Biochemist: A glutamine sits just where a strand gives way to a loop on our target, an FHA domain-containing protein from Corallococcus. The binder is a nanobody, numbered sequentially along its chain rather than by an antibody scheme.

The target sequence is: MESRSSSVHTGSLPRESVRDVLQSLRPGVKACFEKAAARYPGPQKVTVAFTLQGQGTSGFIEDEEIIDSSIPDPWFQACFVEVLHSATFSAPSGGTVRITYPFVYQPNPDAGT

The starting nanobody is: EVQLVESGGGVVQPGGSLRLSCAASGFNFSSYLMHWVRQAPGKGPEWVSSIFLPPDFTLYADSVKGRFTISRDNSKNTLYLQMNSLRPEDTALYYCARTGDGVGLMEGLLENIDYSSQGTLVTVSS

Structure prediction before any mutation:
Amino acid sequence: MESRSSSVHTGSLPRESVRDVLQSLRPGVKACFEKAAARYPGPQKVTVAFTLQGQGTSGFIEDEEIIDSSIPDPWFQACFVEVLHSATFSAPSGGTVRITYPFVYQPNPDAGT
Amino acid sequence: EVQLVESGGGVVQPGGSLRLSCAASGFNFSSYLMHWVRQAPGKGPEWVSSIFLPPDFTLYADSVKGRFTISRDNSKNTLYLQMNSLRPEDTALYYCARTGDGVGLMEGLLENIDYSSQGTLVTVSS
Repeated sequence: MESRSSSVHTGSLPRESVRDVLQSLRPGVKACFEKAAARYPGPQKVTVAFTLQGQGTSGFIEDEEIIDSSIPDPWFQACFVEVLHSATFSAPSGGTVRITYPFVYQPNPDAGT
Repeated sequence: EVQLVESGGGVVQPGGSLRLSCAASGFNFSSYLMHWVRQAPGKGPEWVSSIFLPPDFTLYADSVKGRFTISRDNSKNTLYLQMNSLRPEDTALYYCARTGDGVGLMEGLLENIDYSSQGTLVTVSS
């Protein structure tokens, strides 16, 4: 018999280390927003959630999910997720950690034309 | 050019309310994300709230959720912050800000601001 505990997110990681990694992804996610801009003009918001699981000293993303997006296009969401998967985090201590993080995009109304 | 002019600050007792306004000119207000930022005496700037285009997505710092409400009236080019249940720790210079172009992170929104107003002082004291 197994009464399994579901506390799979018992780890911790400094918030600044997560922020720094996500900040390094800004050029890649910006490219995703720019490719969608003709179909989805104006300011946009995307909130992602993901789990970090450690392997040695590094943390890797699992179970990524776009929780809330002003751009419903599956191509855009796949683009965004691919950029996230290029990131490497520090390994969380004490288990895994679940991160929720909003990105915002402000287009320049005249940029590119 | 771009101008942001705020008003509505003042002295209020704890538990009180104030409504701040920010009049925008010189740019297409309805096309921009807008923010409220505060700076307490002797401290650095702190992001308070942001608002997207209608239908409005709004974001709030944890310290103000449930007490502050951001809104905008694009026909008047005006941004608002309704502040309720004010506490002494809300004492600060409050200013409105426009997002520059590009991608921002929630904890780094201040790095993406290209224009801001001068600020209006809100003092919460008994």

Structural biologist: Every structure and outcome here is computed rather than measured, so real binding may differ. Each mutant is compared with the template, meaning the best design so far. That is initially the starting nanobody, which has no reliable placement on the target.

Biochemist: Is the Y32E/L33E mutant predicted to bind less well than the template?

Structural biologist: Yes, less well. Two acids replace an aromatic and an aliphatic side chain in CDR1, the first binding loop. Losing hydrophobic surface may hurt, but neither design docks convincingly enough to tell.

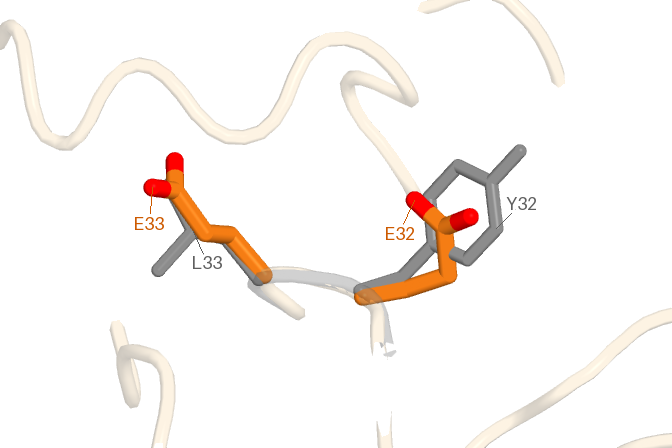
Y32E/L33E, with the template overlaid on the mutant's pose, old side chains gray and new ones orange; target residues, blue in close-ups, are too distant to appear. Here and below, any dashes link polar atoms that lie close in one sampled model; the text goes by what most predictions agree on, which may be fewer bonds.

Biochemist: Should V103Q be considered a gain-of-binding mutant?

Structural biologist: No, it loses predicted binding. A polar amide replaces a small hydrophobic group in the third loop, CDR3. With both poses uncertain, I cannot point to a lost contact.

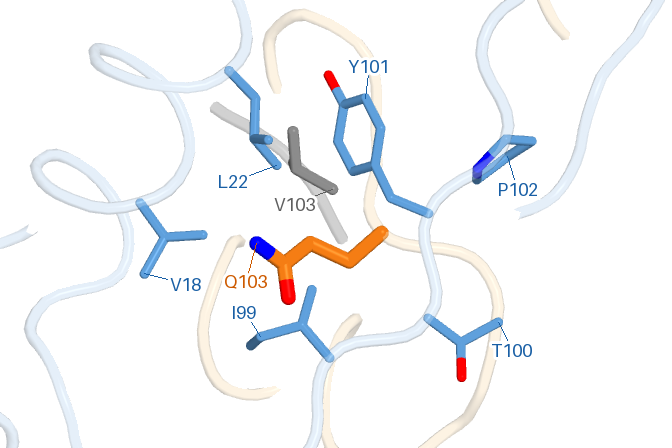
V103Q, with the template overlaid on the mutant's pose, near target Val18, Leu22 and Tyr101.

Biochemist: Consider G102R. Does it raise, lower, or preserve predicted binding?

Structural biologist: It lowers it. A flexible CDR3 glycine becomes long and positively charged. That could restrict the loop, though there is no dependable complex to check.

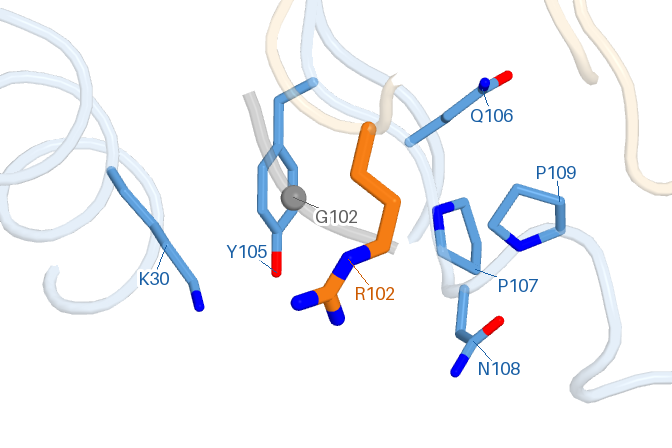
G102R near target Lys30, Tyr105 and Gln106.

Biochemist: What's the modelled effect of Y32H/F52D on binding?

Structural biologist: Negative. Large aromatics in CDR1 and CDR2 give way to smaller, more polar groups. The placement stays unresolved, and either edit could be responsible.

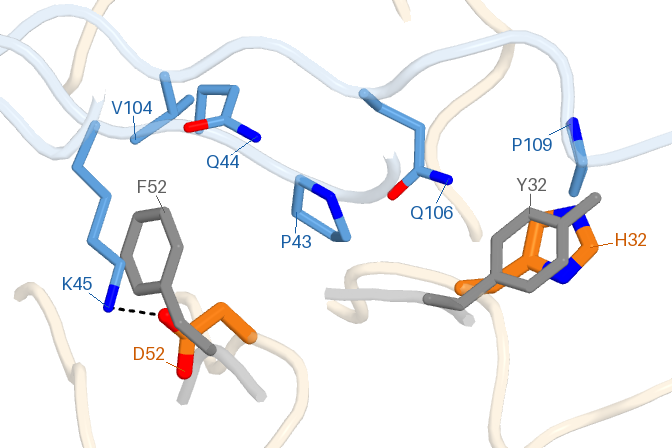
Y32H/F52D near target Pro43, Lys45, Gln106 and Pro109.

Biochemist: Does G104T/G108W make this a weaker binder?

Structural biologist: No, predicted binding is about unchanged. Two CDR3 glycines acquire side chains, one branched and one bulky, without settling the pose. The template stays.

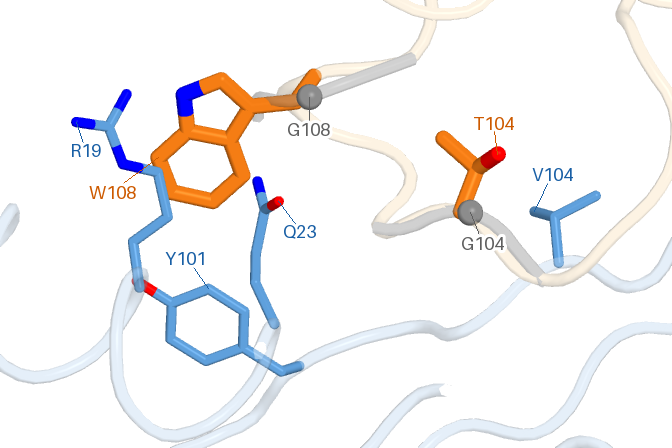
G104T/G108W near target Arg19, Gln23, Tyr101 and Val104.

Biochemist: Is L33P/L105F expected to bind less well than the template?

Structural biologist: Yes, less well. Proline removes a backbone hydrogen-bond donor in CDR1, and phenylalanine adds bulk in CDR3. There are no trustworthy contacts to explain the drop.

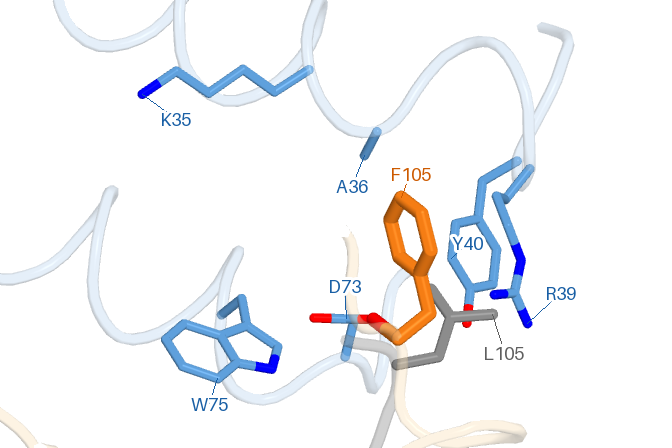
L105F, with the template overlaid on the mutant's pose, near target Arg39, Tyr40 and Trp75.

Biochemist: Does G100D/M106W count as a gain of binding?

Structural biologist: No, it is a predicted loss. CDR3 takes on an acid and trades a flexible methionine for a large indole. The docking remains uncertain, and so does the cause.

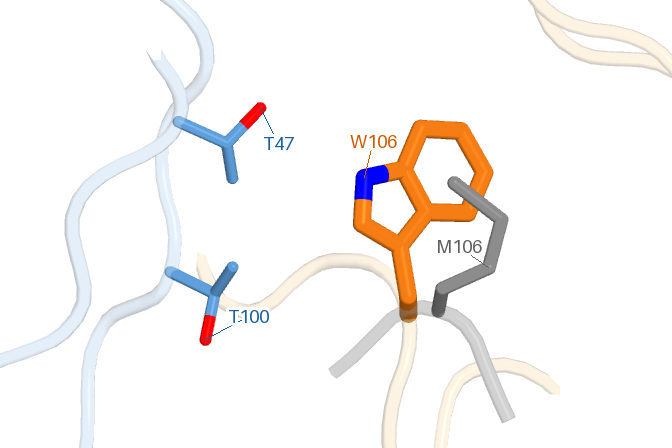
M106W, with the template overlaid on the mutant's pose, near target Thr47 and Thr100.

Biochemist: Take P54N/D101L. Does computed binding rise, fall or hold?

Structural biologist: It rises, and this mutant becomes the template. The nanobody now has a credible pose, with its Leu101 resting against target Asn108, in the loop beyond the strand. Its Asn54, in CDR2, makes no consistent contact. Leucine may be easier to bury than aspartate, but removing proline could also relax CDR2, so neither edit gets sole credit.

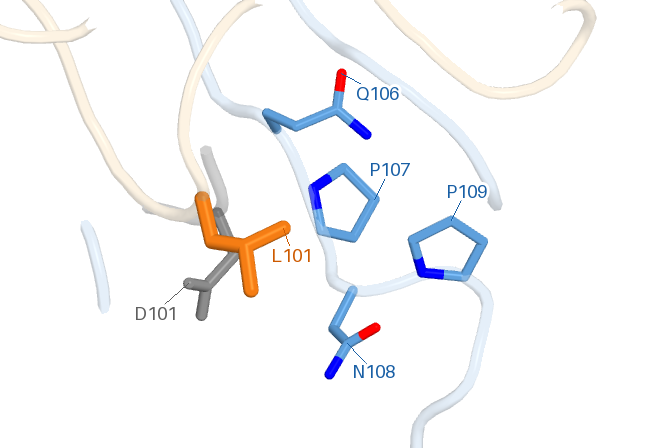
D101L beside target Gln106, Pro107, Asn108 and Pro109.

Biochemist: What does G100D alone do to predicted binding?

Structural biologist: Negative, and strongly so. The template's Gly100 only grazes target Gln106, yet with aspartate the defined pose disappears. So light a contact hardly explains that. I suspect the loop cannot accommodate the side chain or its charge, which would also fit G100D/M106W.

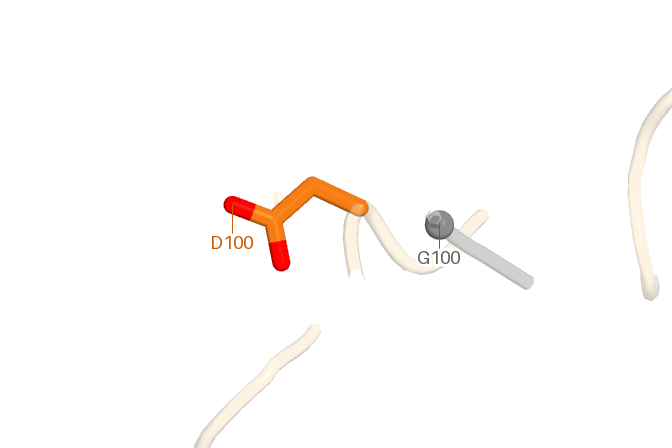
G100D, with no target residue near enough to be drawn.

Biochemist: Does E107D/L110P make the nanobody a weaker binder?

Structural biologist: No, it is predicted to be far stronger, and both edits enter the template. Like the glutamate before it, binder Asp107 lies against target Arg15 and Tyr101, forming a salt bridge with the first and a hydrogen bond with the second. Neither leucine nor proline at binder position 110 steadily touches the target. Elsewhere, binder Glu111 gains a salt bridge to Arg26 on a target helix, while binder Leu105 loses contact with that arginine. The shorter acid, the stiffer proline or both may seat CDR3 better.

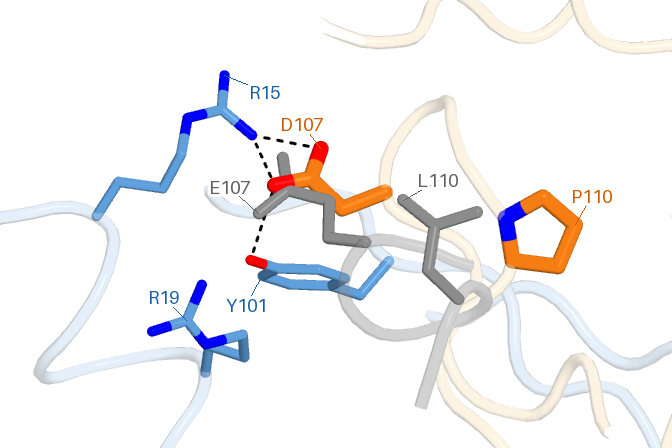
E107D/L110P with target Arg15, Arg19 and Tyr101.

Biochemist: Does the G104L/L105M mutant bind less well than the template?

Structural biologist: Yes, far less well in the prediction, and it cannot be placed reliably. The template's Gly104 makes a backbone-to-backbone hydrogen bond with Val104 in the target's strand. Its Leu105 nestles against the target's helical Arg19, Leu22 and Gln23 and strand residue Phe103. Replacing the glycine might crowd the paired backbones, or methionine might fit leucine's space poorly. The earlier mutant carrying G104T is neutral, but its template has no defined pose to lose.

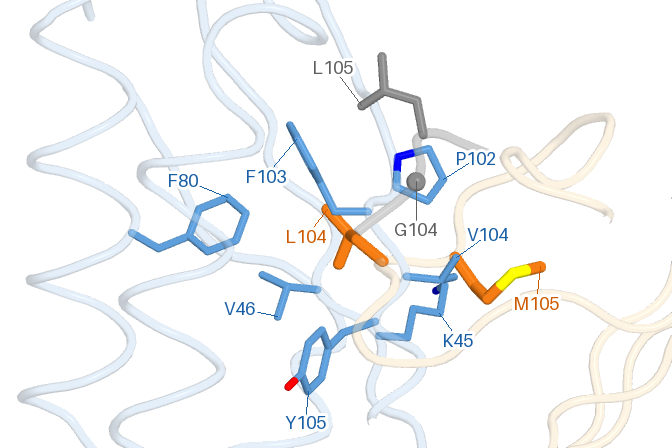
G104L/L105M overlaid on the template's pose, near target Pro102, Phe103, Val104 and Tyr105.

Biochemist: Should we call G102Y/M106I a gain-of-binding mutant?

Structural biologist: No, it loses a great deal of predicted binding. Binder Tyr102 keeps glycine's backbone hydrogen bond to target Gln106 and adds packing against target Val104. Binder Ile106 still touches that valine but lacks methionine's packing and backbone hydrogen bond with target Pro102. Although binder Leu101 gains target Pro107, the binder's Leu59, Val103 and Glu111 lose contacts with target Lys45, Val29 and Gln23, respectively. Such scattered losses suggest that one or both edits shift the interface.

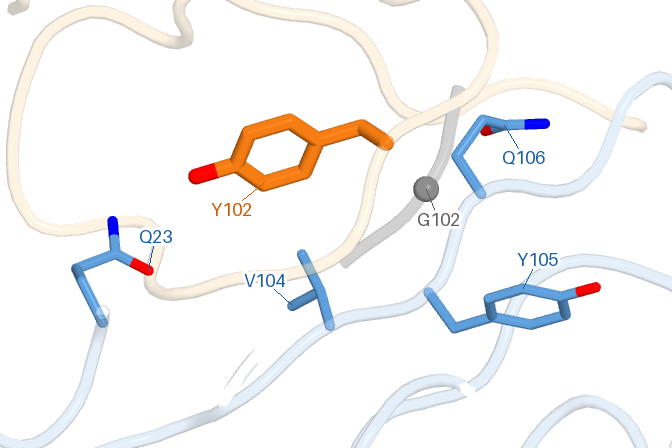
G102Y with target Gln23, Val104, Tyr105 and Gln106.

Biochemist: Consider G102L. Is modelled binding raised, lowered or preserved?

Structural biologist: Lowered sharply. The template's Gly102 pairs with the backbone of target Gln106, whereas the leucine mutant has no convincing pose. This edit stands alone, so I infer that the position needs glycine's small size or conformational freedom.

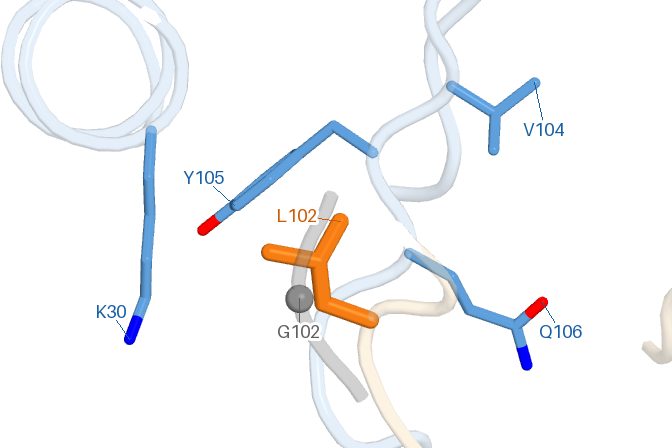
G102L near target Lys30, Val104, Tyr105 and Gln106.

Biochemist: What's the expected effect of L53A on binding?

Structural biologist: Positive, so it joins the template. In CDR2, Leu53 lies against target Gly42 and Pro43, while alanine touches only the proline. Binder Asn28 also gains contact with target Pro109. Trimming the side chain may let neighboring CDR1 settle against the target, outweighing the lost contact.

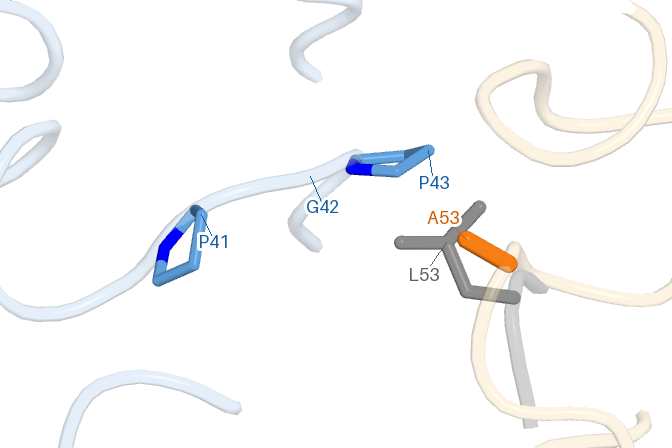
L53A beside target Pro41, Gly42 and Pro43.

Biochemist: Does G102D weaken predicted binding?

Structural biologist: Yes, greatly. Binder Asp102 retains the backbone bond to target Gln106 and even adds packing and a salt bridge with target Lys30. However, binder Asn28 loses target Pro109, and binder Leu59 loses target Lys45. An attractive local charge pair seems to come at the expense of the wider fit. Basic, aliphatic and acidic replacements all fare worse here, which points to glycine itself.

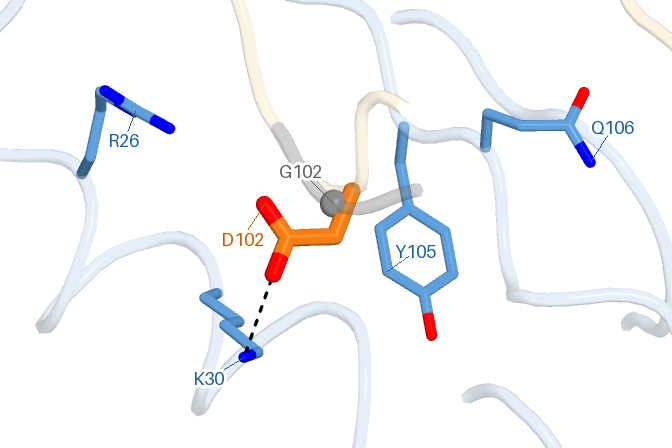
G102D with target Arg26, Lys30, Tyr105 and Gln106.

Biochemist: Is Y32W predicted to bind less well than the template?

Structural biologist: Yes, much less well. Tryptophan meets target Gln106 and Pro109, as tyrosine does. Binder Met106 gains packing against target Pro102, while binder Asn28 loses target Pro109. The larger ring may displace CDR1, but these modest changes do not fully explain so large a drop.

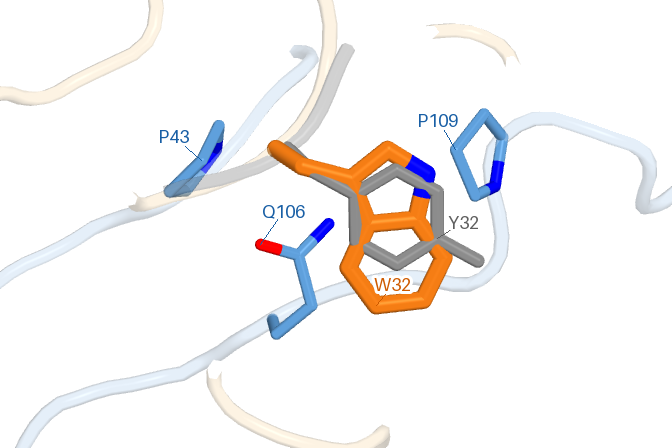
Y32W with target Pro43, Gln106 and Pro109.

Biochemist: Should L33A/D107E be considered a gain of binding?

Structural biologist: No, it is a large predicted loss. Binder Ala33 keeps leucine's contact with target Pro43 and its backbone hydrogen bond to target Gln106, but no longer reaches target Val104. Binder Glu107 keeps its packing and the salt bridge to target Arg15, but loses the hydrogen bond to target Tyr101. Binder Phe52 picks up target Val104, while binder Asn28 again loses target Pro109. Glutamate makes that tyrosine bond in an earlier template, so its length alone is not a sufficient explanation, and either edit may contribute.

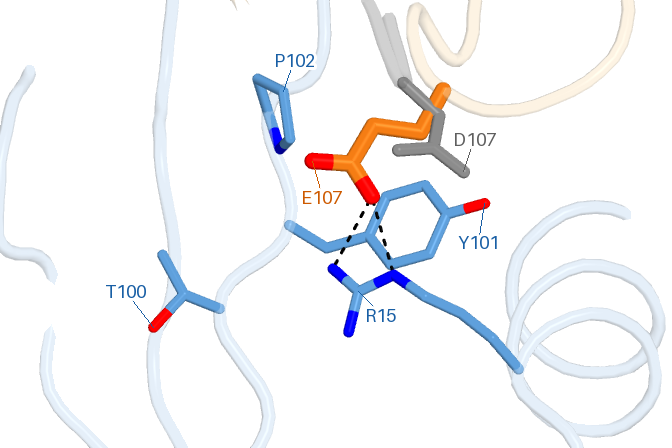
D107E with target Arg15, Thr100, Tyr101 and Pro102.

Biochemist: Which design ranks best overall?

Structural biologist: The one carrying L53A/P54N/D101L/E107D/L110P. Its predicted binding is far better than the starting nanobody's, and its interface is modelled with confidence.

Its sequence is: EVQLVESGGGVVQPGGSLRLSCAASGFNFSSYLMHWVRQAPGKGPEWVSSIFANPDFTLYADSVKGRFTISRDNSKNTLYLQMNSLRPEDTALYYCARTGLGVGLMDGLPENIDYSSQGTLVTVSS

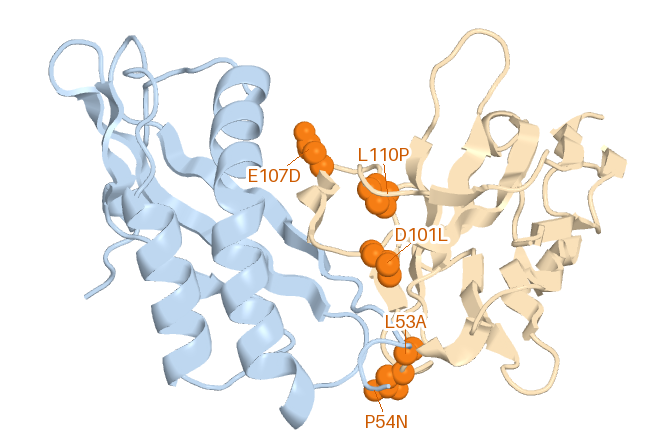
The whole final complex, with the target pale blue, the binder pale orange and side chains that differ from the start as orange spheres.

Biochemist: So what does this target want from a binder?

Structural biologist: The predictions favor a CDR3 that runs along the target's strand, with binder Gly102, Gly104 and Met106 bonding backbone to backbone with target Gln106, Val104 and Pro102. The hydrophobic side chains between them face the target's helical surface: binder Val103 meets Arg26, Val29, Lys30 and Phe33, and binder Leu105 sits by Leu22 and the strand's Phe103. Acids complement the target's arginines, with binder Asp107 pairing with Arg15 and binder Glu111 with Arg26.

Around that core, the binder's aromatic Tyr32 covers target Gln106 and Pro109, its aliphatic Leu33 covers target Pro43 and Val104, and its Phe52, Phe57 and Leu59 gather around target Lys45. A small side chain is favored at binder position 53. Binder Asn54 with Leu101, and Asp107 with Pro110, are supported only as pairs.

On the binder, the predictions argue against aspartate at 100, tryptophan at 32 and every tested replacement of Gly102, even one that offers a new salt bridge.